Side-chain preferences of a minibinder against a bacterial HicB-like antitoxin

The binder covers a surface built mainly from β-strands, bordered by loops and helical residues, on a bacterial protein containing a HicB-like antitoxin domain. This surface mixes aromatic rings, threonines and glycines with several acidic side chains. All structures and binding outcomes described here are computed predictions, not measurements.

Target sequence: MKRRYPAILHTDDGIGYGVTIPDLPGCFTTGDTLDEALASVQEAVEACLFDAEEAPQARPATEVLGTAEAEGGVLAFVEVDLSFLDREPIRVNISVPRNRLERIDAAAKEMGMTRSGFLVQAAEQLIERR

Starting minibinder, 71 residues: MRARFKDVWVDVSAEVVERHVRAGRPLASIFPRATVTDDDGRPLDLSDPIVLQKARFAVARIVNEVRRRLR

A model of the two together, with the target as the first chain:
Amino acid sequence: MKRRYPAILHTDDGIGYGVTIPDLPGCFTTGDTLDEALASVQEAVEACLFDAEEAPQARPATEVLGTAEAEGGVLAFVEVDLSFLDREPIRVNISVPRNRLERIDAAAKEMGMTRSGFLVQAAEQLIERR
Amino acid sequence: MRARFKDVWVDVSAEVVERHVRAGRPLASIFPRATVTDDDGRPLDLSDPIVLQKARFAVARIVNEVRRRLR
């Protein structure tokens, strides 16, 4: 699933390029060359949309050029792969001691969550705490 | 780690940036832990959208370097 966004290129004459995508607020990257800046766009989009359920639609380029973010910049178009937003659940089998699973299920129910929702949230909190 | 875009400098510890990159967090979440200054070392106000844009590009340089190291 790929989508094309208008992007704005800004150059620091001494040290390369900045890229922003106005339809994706907070999406910024750079590179010492144009090729490097453009190659880093995909990672910047994935970070920007880390918690997103869906990606914003691309506006017409004429609207993007009218934004303050476009001032002093040059229009480009970037193609991004949005397949990372496809969060279809995958079935997995795990082995959990019965008494611990009971505690997990009780905690999930108290919080109004499914077993799987609770497990994912708990794992993400541990990953973030690192 | 320190980086610049035009006349705006950003300094942030490598550990903070590495933690954000490993967690896949947005670049904006780095700013509370970063120092943003002009060429003379004077603090800059991120409420100015021009300053903010330059600071974002400077942070992106640091993040891109850390991402490259972590690949």
């Amino acid at each position: 699933m790929k989508r094309r966004y208008p992007a704005i290129l800004h150059t620091d004459d001494g040290i390369g390029y900045g890229v922003t995508i106005p339809d994706l607020p907070g999406c910024f990257t750079t590179g010492d060359t144009l090729d490097e800046a453009l190659a880093s766009v995909q990672e910047a989009v994935e970070a920007c949309l880390f918690d997103a359920e869906e990606a914003p639609q691309a506006r017409p380029a004429t609207e993007v050029l009218g934004t303050a973010e476009a001032e002093g910049g040059v229009l480009a178009f970037v193609e991004v792969d949005l397949s990372f937003l496809d969060r279809e659940p995958i079935r997995v089998n795990i082995s959990v001691p019965r008494n611990r699973l009971e505690r997990i299920d009780a905690a999930a129910k108290e919080m109004g969550m499914t077993r799987s929702g609770f497990l994912v949230q708990a794992a993400e909190q541990l990953i973030e705490r690192r | 780690m320190r980086a610049r875009f035009k006349d705006v400098w950003v300094d942030v510890s490598a550990e903070v940036v590495e933690r954000h990159v490993r967690a896949g967090r947005p670049l904006a979440s780095i700013f509370p832990r970063a120092t943003v200054t002009d060429d003379d070392g004077r603090p800059l106000d991120l409420s100015d959208p021009i300053v903010l844009q330059k600071a974002r590009f400077a942070v992106a340089r640091i993040v891109n370097e850390v991402r490259r190291r972590l690949r």

Each design is made from, and compared with, the best one so far, called the parent. All substitutions are in the binder.

(1) Arg19→Met/Asn64→Ile alters a first-helix residue with no lasting target contact and a third-helix residue that hydrogen-bonds to target Thr29 and the backbone of Thr30. In predicted binding, the variant is impaired. It cannot be placed reliably on the target. Isoleucine's inability to form side-chain hydrogen bonds is a plausible cause, although the two substitutions are not separated.

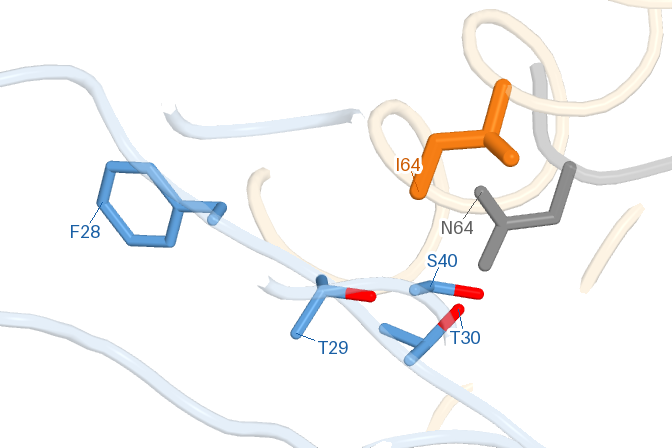
Asn64→Ile beside target Phe28, Thr29, Thr30 and Ser40, with the old side chain gray, the new one orange and target residues blue. Here and below, any dashes link polar atoms that lie close in one sampled model; the description keeps to bonds found in a majority of the models.

(2) Ala23→Val enlarges a first-helix residue that grazes target Phe50. The substitution has a neutral influence on predicted binding, and the parent is kept. Valine only brushes target Gln121 and Gln125, probably too lightly to matter, while binder Arg61 loses a backbone hydrogen bond to target Thr30.

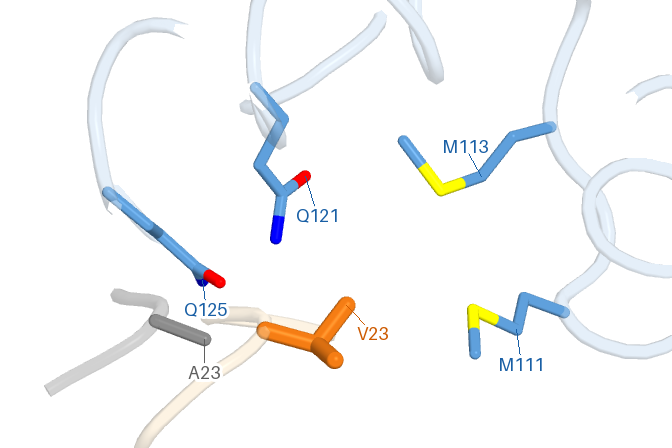
Ala23→Val with target Met111, Met113, Gln121 and Gln125.

(3) Phe5→Arg replaces a ring in the first strand that lies against target His10, Thr11, Asp12, Tyr17 and Gly18. With this substitution, the binder is predicted to bind less tightly. No dependable arrangement of the complex emerges, suggesting that a flexible, charged chain cannot stand in for the ring, even with an aspartate nearby.

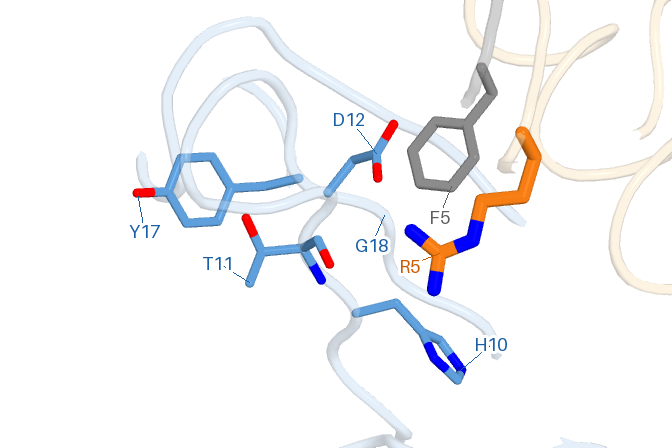
Phe5→Arg with target His10, Thr11, Asp12, Tyr17 and Gly18.

(4) Phe5→Asn puts a small amide in place of the same ring, over the patch around target His10 and Tyr17. Predicted affinity goes down. The binder's placement is again uncertain, and asparagine is probably too short and polar to cover this patch.

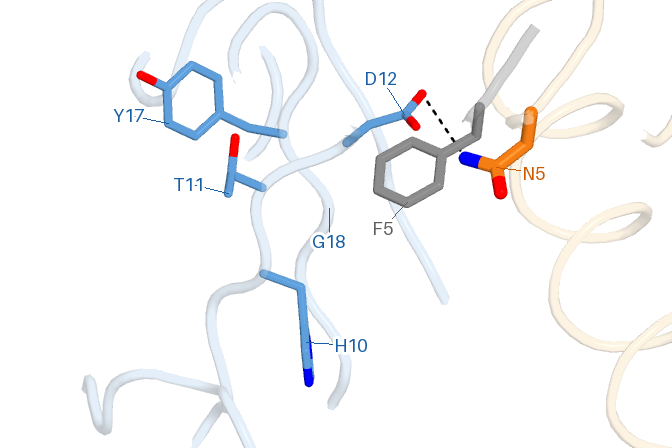
Phe5→Asn with target His10, Thr11, Asp12, Tyr17 and Gly18.

(5) Arg19→Glu/Arg56→Val removes two arginines, the first without a regular partner and the second resting on target Phe28 from the third helix. The variant's modelled binding is impaired. Its position on the target is too uncertain to assign contacts. Valine may lack the reach to cover Phe28, but the charge reversal at binder position 19 could also contribute.

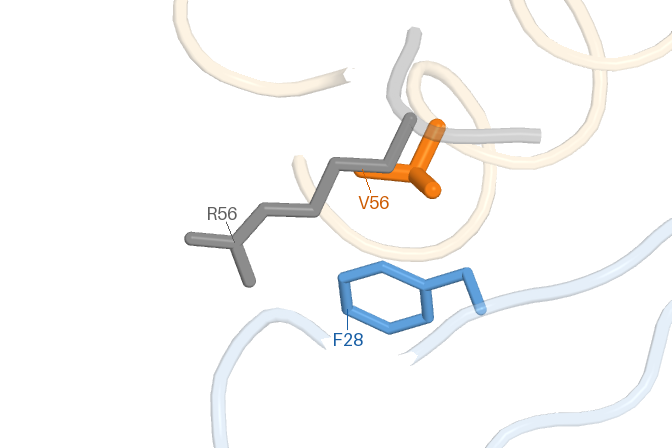
Arg56→Val beside target Phe28.

(6) Phe5→Trp changes the ring that meets target His10, Thr11, Asp12, Tyr17 and Gly18. The substitution favors predicted binding, and this design becomes the parent. Tryptophan keeps those contacts and extends to target Gly16 and Thr30. Binder Arg61 gains a salt bridge to target Asp12, and binder Asn64 shifts a hydrogen bond from target Thr29 to Thr30. Taken with the arginine and asparagine variants, this suggests a preference for a broad aromatic face, which can lie close to a strand where glycines leave room.

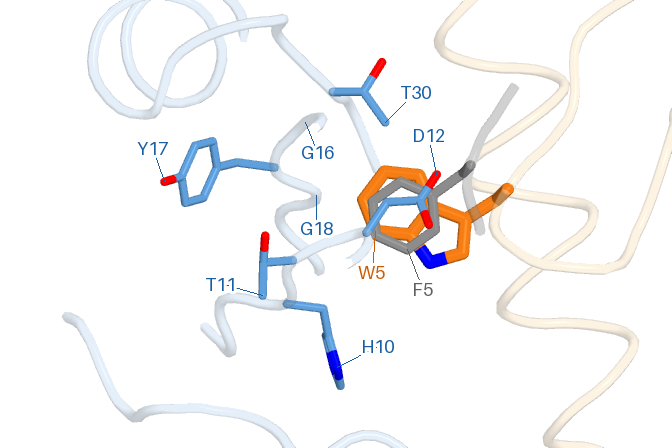
Phe5→Trp with target His10, Thr11, Asp12, Gly16, Tyr17, Gly18 and Thr30.

(7) Lys6→Arg/Ala23→Tyr changes a loop lysine, which touches target Asp12 and hydrogen-bonds to it through the binder backbone, and the alanine near target Phe50. With both, the binder is expected to bind about as tightly, and neither is retained. Arg6 keeps the backbone bond and adds one to the backbone of target Thr11, while Tyr23 meets target Met111 and forms a backbone hydrogen bond to Gln121. Elsewhere, a salt bridge forms between binder Arg68 and target Asp32 as one between binder Arg4 and target Asp12 disappears. The added contacts bring no evident net benefit.

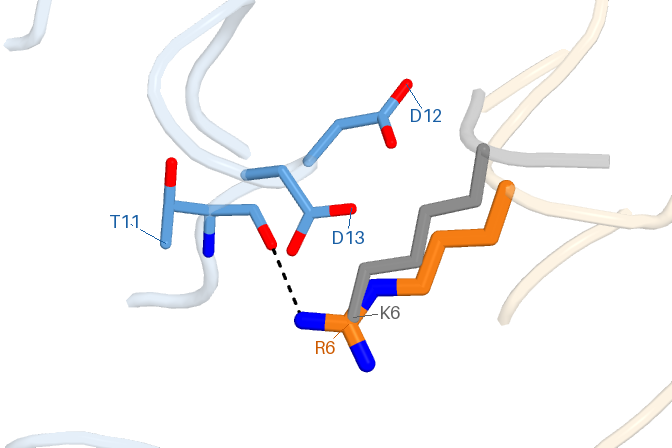
Lys6→Arg with target Thr11, Asp12 and Asp13.

(8) Phe57→Tyr adds a hydroxyl to a third-helix ring seated on target His10, Gly18, Val19, Thr20, Phe28 and Thr30. Predicted affinity goes up, and the substitution is carried forward. Tyrosine preserves most of the packing and hydrogen-bonds to His10 and Thr20, so it probably suits this partly polar site by satisfying groups that phenylalanine can only cover. Binder Gln53 also gains a hydrogen bond to target Thr20, and binder Arg56 a salt bridge to target Glu69.

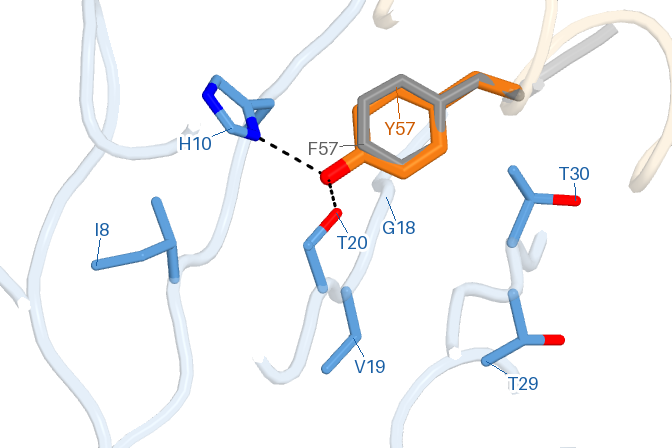
Phe57→Tyr among target residues including His10, Gly18, Val19, Thr20 and Thr30.

(9) Leu27→Pro replaces a second-helix residue that leans on target Phe28. In computed binding, the variant is improved, and it becomes the parent. Proline still meets Phe28, now joined by binder Ala28, and binder Asn64 regains its hydrogen bond to target Thr29. Proline is often well accommodated at the start of a helix, and its compact ring may let this segment settle closer.

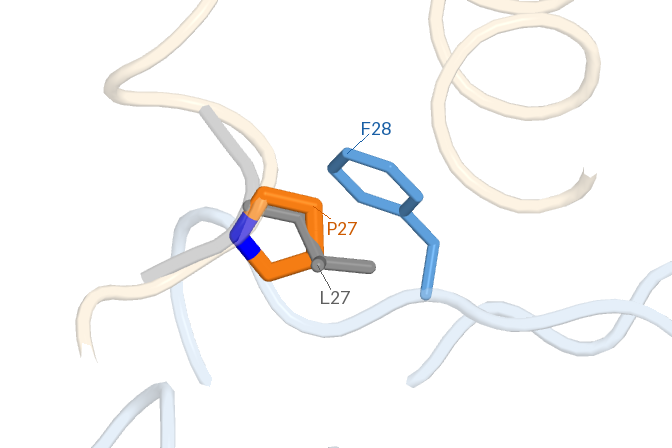
Leu27→Pro beside target Phe28.

(10) Arg25→Trp/Val59→Leu alters a loop residue that skims target Ala47 and a third-helix residue with no persistent contact. The pair favors predicted binding, and both are carried forward. Trp25 lies against target Phe50, Gln121 and Gln125, binder Pro26 gains contact with target Cys48, and Leu59 just reaches target Phe28. The wider surface covered by tryptophan is an attractive explanation, but neither substitution is tested alone.

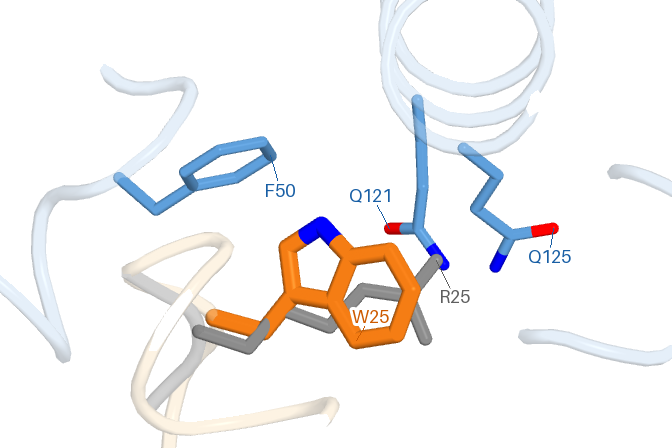
Arg25→Trp with target Phe50, Gln121 and Gln125, the old binder laid onto the new pose.

(11) Arg22→Met changes a first-helix residue that makes no consistent contact with the target. With methionine, the binder is predicted to bind about as tightly, so the parent stands. The new side chain also stays clear of the target, which probably explains the result, although binder Trp25 picks up a contact with target Glu124.

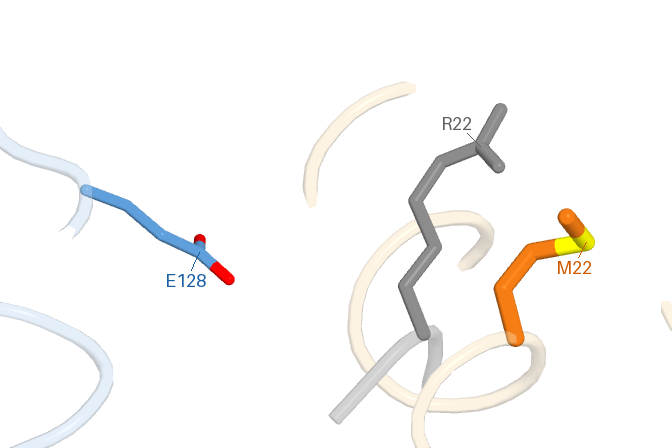
Arg22→Met with target Glu128.

(12) Asn64→Ser shortens the side chain that hydrogen-bonds to target Thr29 and the backbone of Thr30. Predicted affinity falls sharply. Serine holds no stable contact, and binder Trp5 loses its packing against target Thr30. New contacts from binder Ile50 and Arg61 to target Glu71 and Ile15, respectively, do not compensate. Polarity alone seems insufficient here, as serine is probably too short to reach the strand.

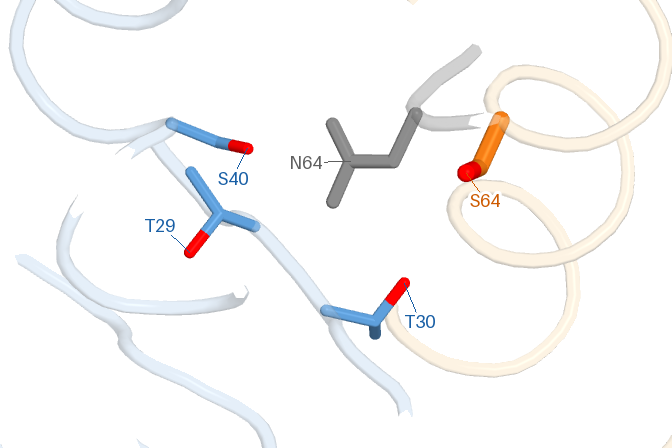
Asn64→Ser with target Thr29, Thr30 and Ser40.

(13) Lys6→Arg, now on its own, replaces the lysine that rests against target Asp12 and bonds to it through the backbone. Modelled binding is essentially unchanged, and the parent is kept. Arginine preserves the backbone bond, which needs no particular side chain, and forms a salt bridge with target Asp13. That gain may be offset as binder Arg56 loses its bridge to target Glu69 and binder Arg33 approaches the similarly charged target Arg129.

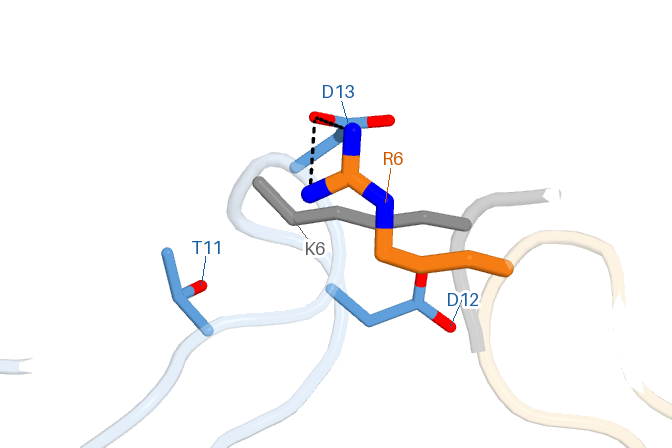
Lys6→Arg beside target Thr11, Asp12 and Asp13.

(14) Asn64→Arg puts a long, charged chain in place of the amide bonded to target Thr29 and Thr30. The substitution strongly disfavors predicted binding. Arginine reaches instead to target Gly31 and forms a salt bridge with Glu36, while binder Pro26 parts from target Cys48. As with serine, the strand hydrogen bonds are gone, which suggests that asparagine's length and geometry matter more than a new charge pair.

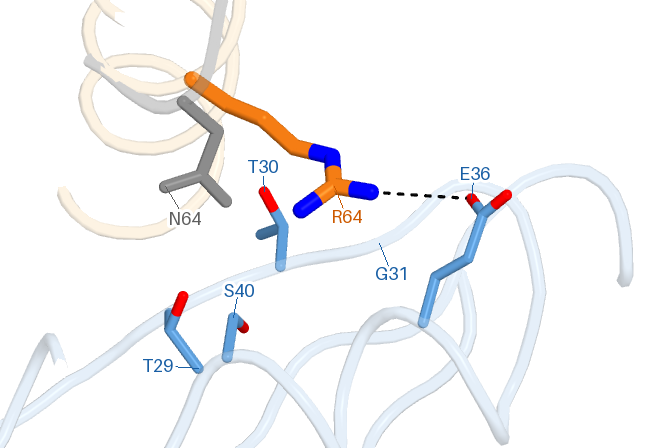
Asn64→Arg with target Thr29, Thr30, Gly31, Glu36 and Ser40.

(15) Arg56→Trp replaces a side chain that lies across target Phe28 and pairs with Glu69. With tryptophan, the binder is expected to bind less tightly. The ring still meets Phe28, but the salt bridge is lost, binder Pro26 leaves target Ala47 and Cys48, and binder Pro27 leaves Phe28. Although binder Ile50 and Gln53 gain contacts, the bulky ring may displace neighboring packing. The salt bridge is unlikely to be the whole explanation, since design 13 loses it without a net penalty.

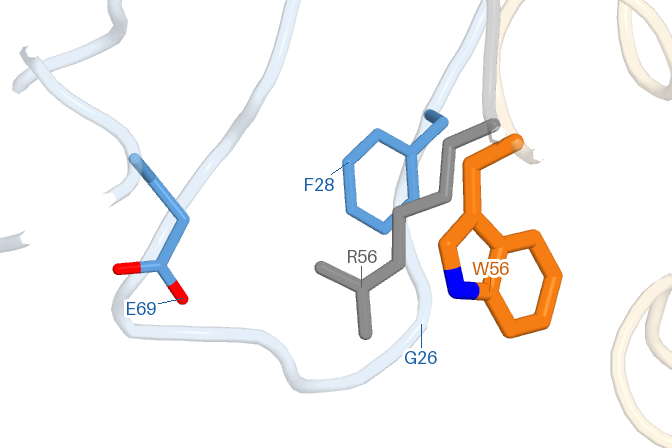
Arg56→Trp with target Gly26, Phe28 and Glu69.

(16) Ala23→Met lengthens the residue at the fringe of target Phe50. Predicted affinity stays about the same, and the substitution is not retained. Methionine contacts target Glu124, as does binder Trp25, but binder Pro26 loses target Cys48 and binder Arg67 its salt bridge to target Glu43. Like valine and tyrosine before it, methionine seems to rearrange peripheral contacts to little effect.

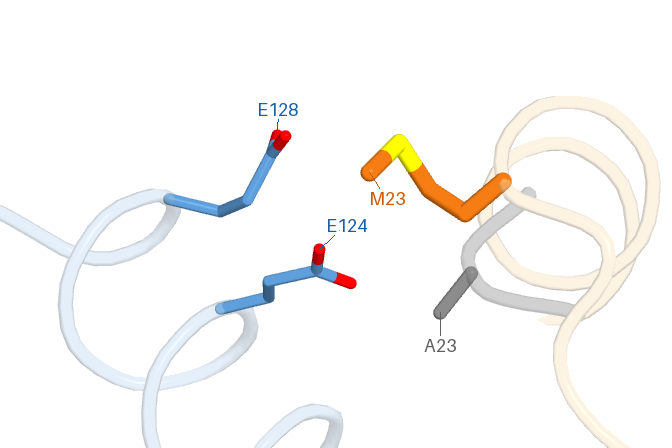
Ala23→Met with target Glu124 and Glu128.

The best design overall is design 10, which carries Phe5→Trp/Arg25→Trp/Leu27→Pro/Phe57→Tyr/Val59→Leu. Its predicted binding is far better than that of the starting design, and its interface is modelled with confidence.

Its sequence is: MRARWKDVWVDVSAEVVERHVRAGWPPASIFPRATVTDDDGRPLDLSDPIVLQKARYALARIVNEVRRRLR

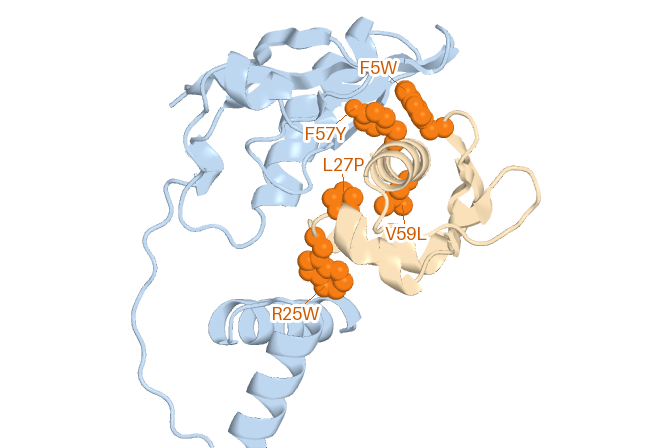
The whole final complex, with the target pale blue, the binder pale orange and the side chains that differ from the start as orange spheres.

The predictions favor a binder that covers the target's strands with aromatic rings and well-placed hydrogen bonds. Binder position 5 does best with tryptophan, spread over the patch around target His10 and Tyr17. Position 57 prefers tyrosine, whose hydroxyl can reach target His10 and Thr20, and position 64 calls for asparagine, bonded to target Thr29 and the Thr30 backbone. Around target Phe28, the favored arrangement is a compact proline at binder position 27 and an arginine at 56 that also reaches target Glu69. Binder Trp25, favored in combination with Leu59, extends the interface to target Phe50, Gln121 and Gln125.

The predictions argue most strongly against shortening or lengthening binder Asn64, and also against small polar or charged residues at position 5 and a bulky ring at 56. The substitutions tried at binder positions 6, 22 and 23 are tolerated but offer no predicted advantage, even when they add contacts.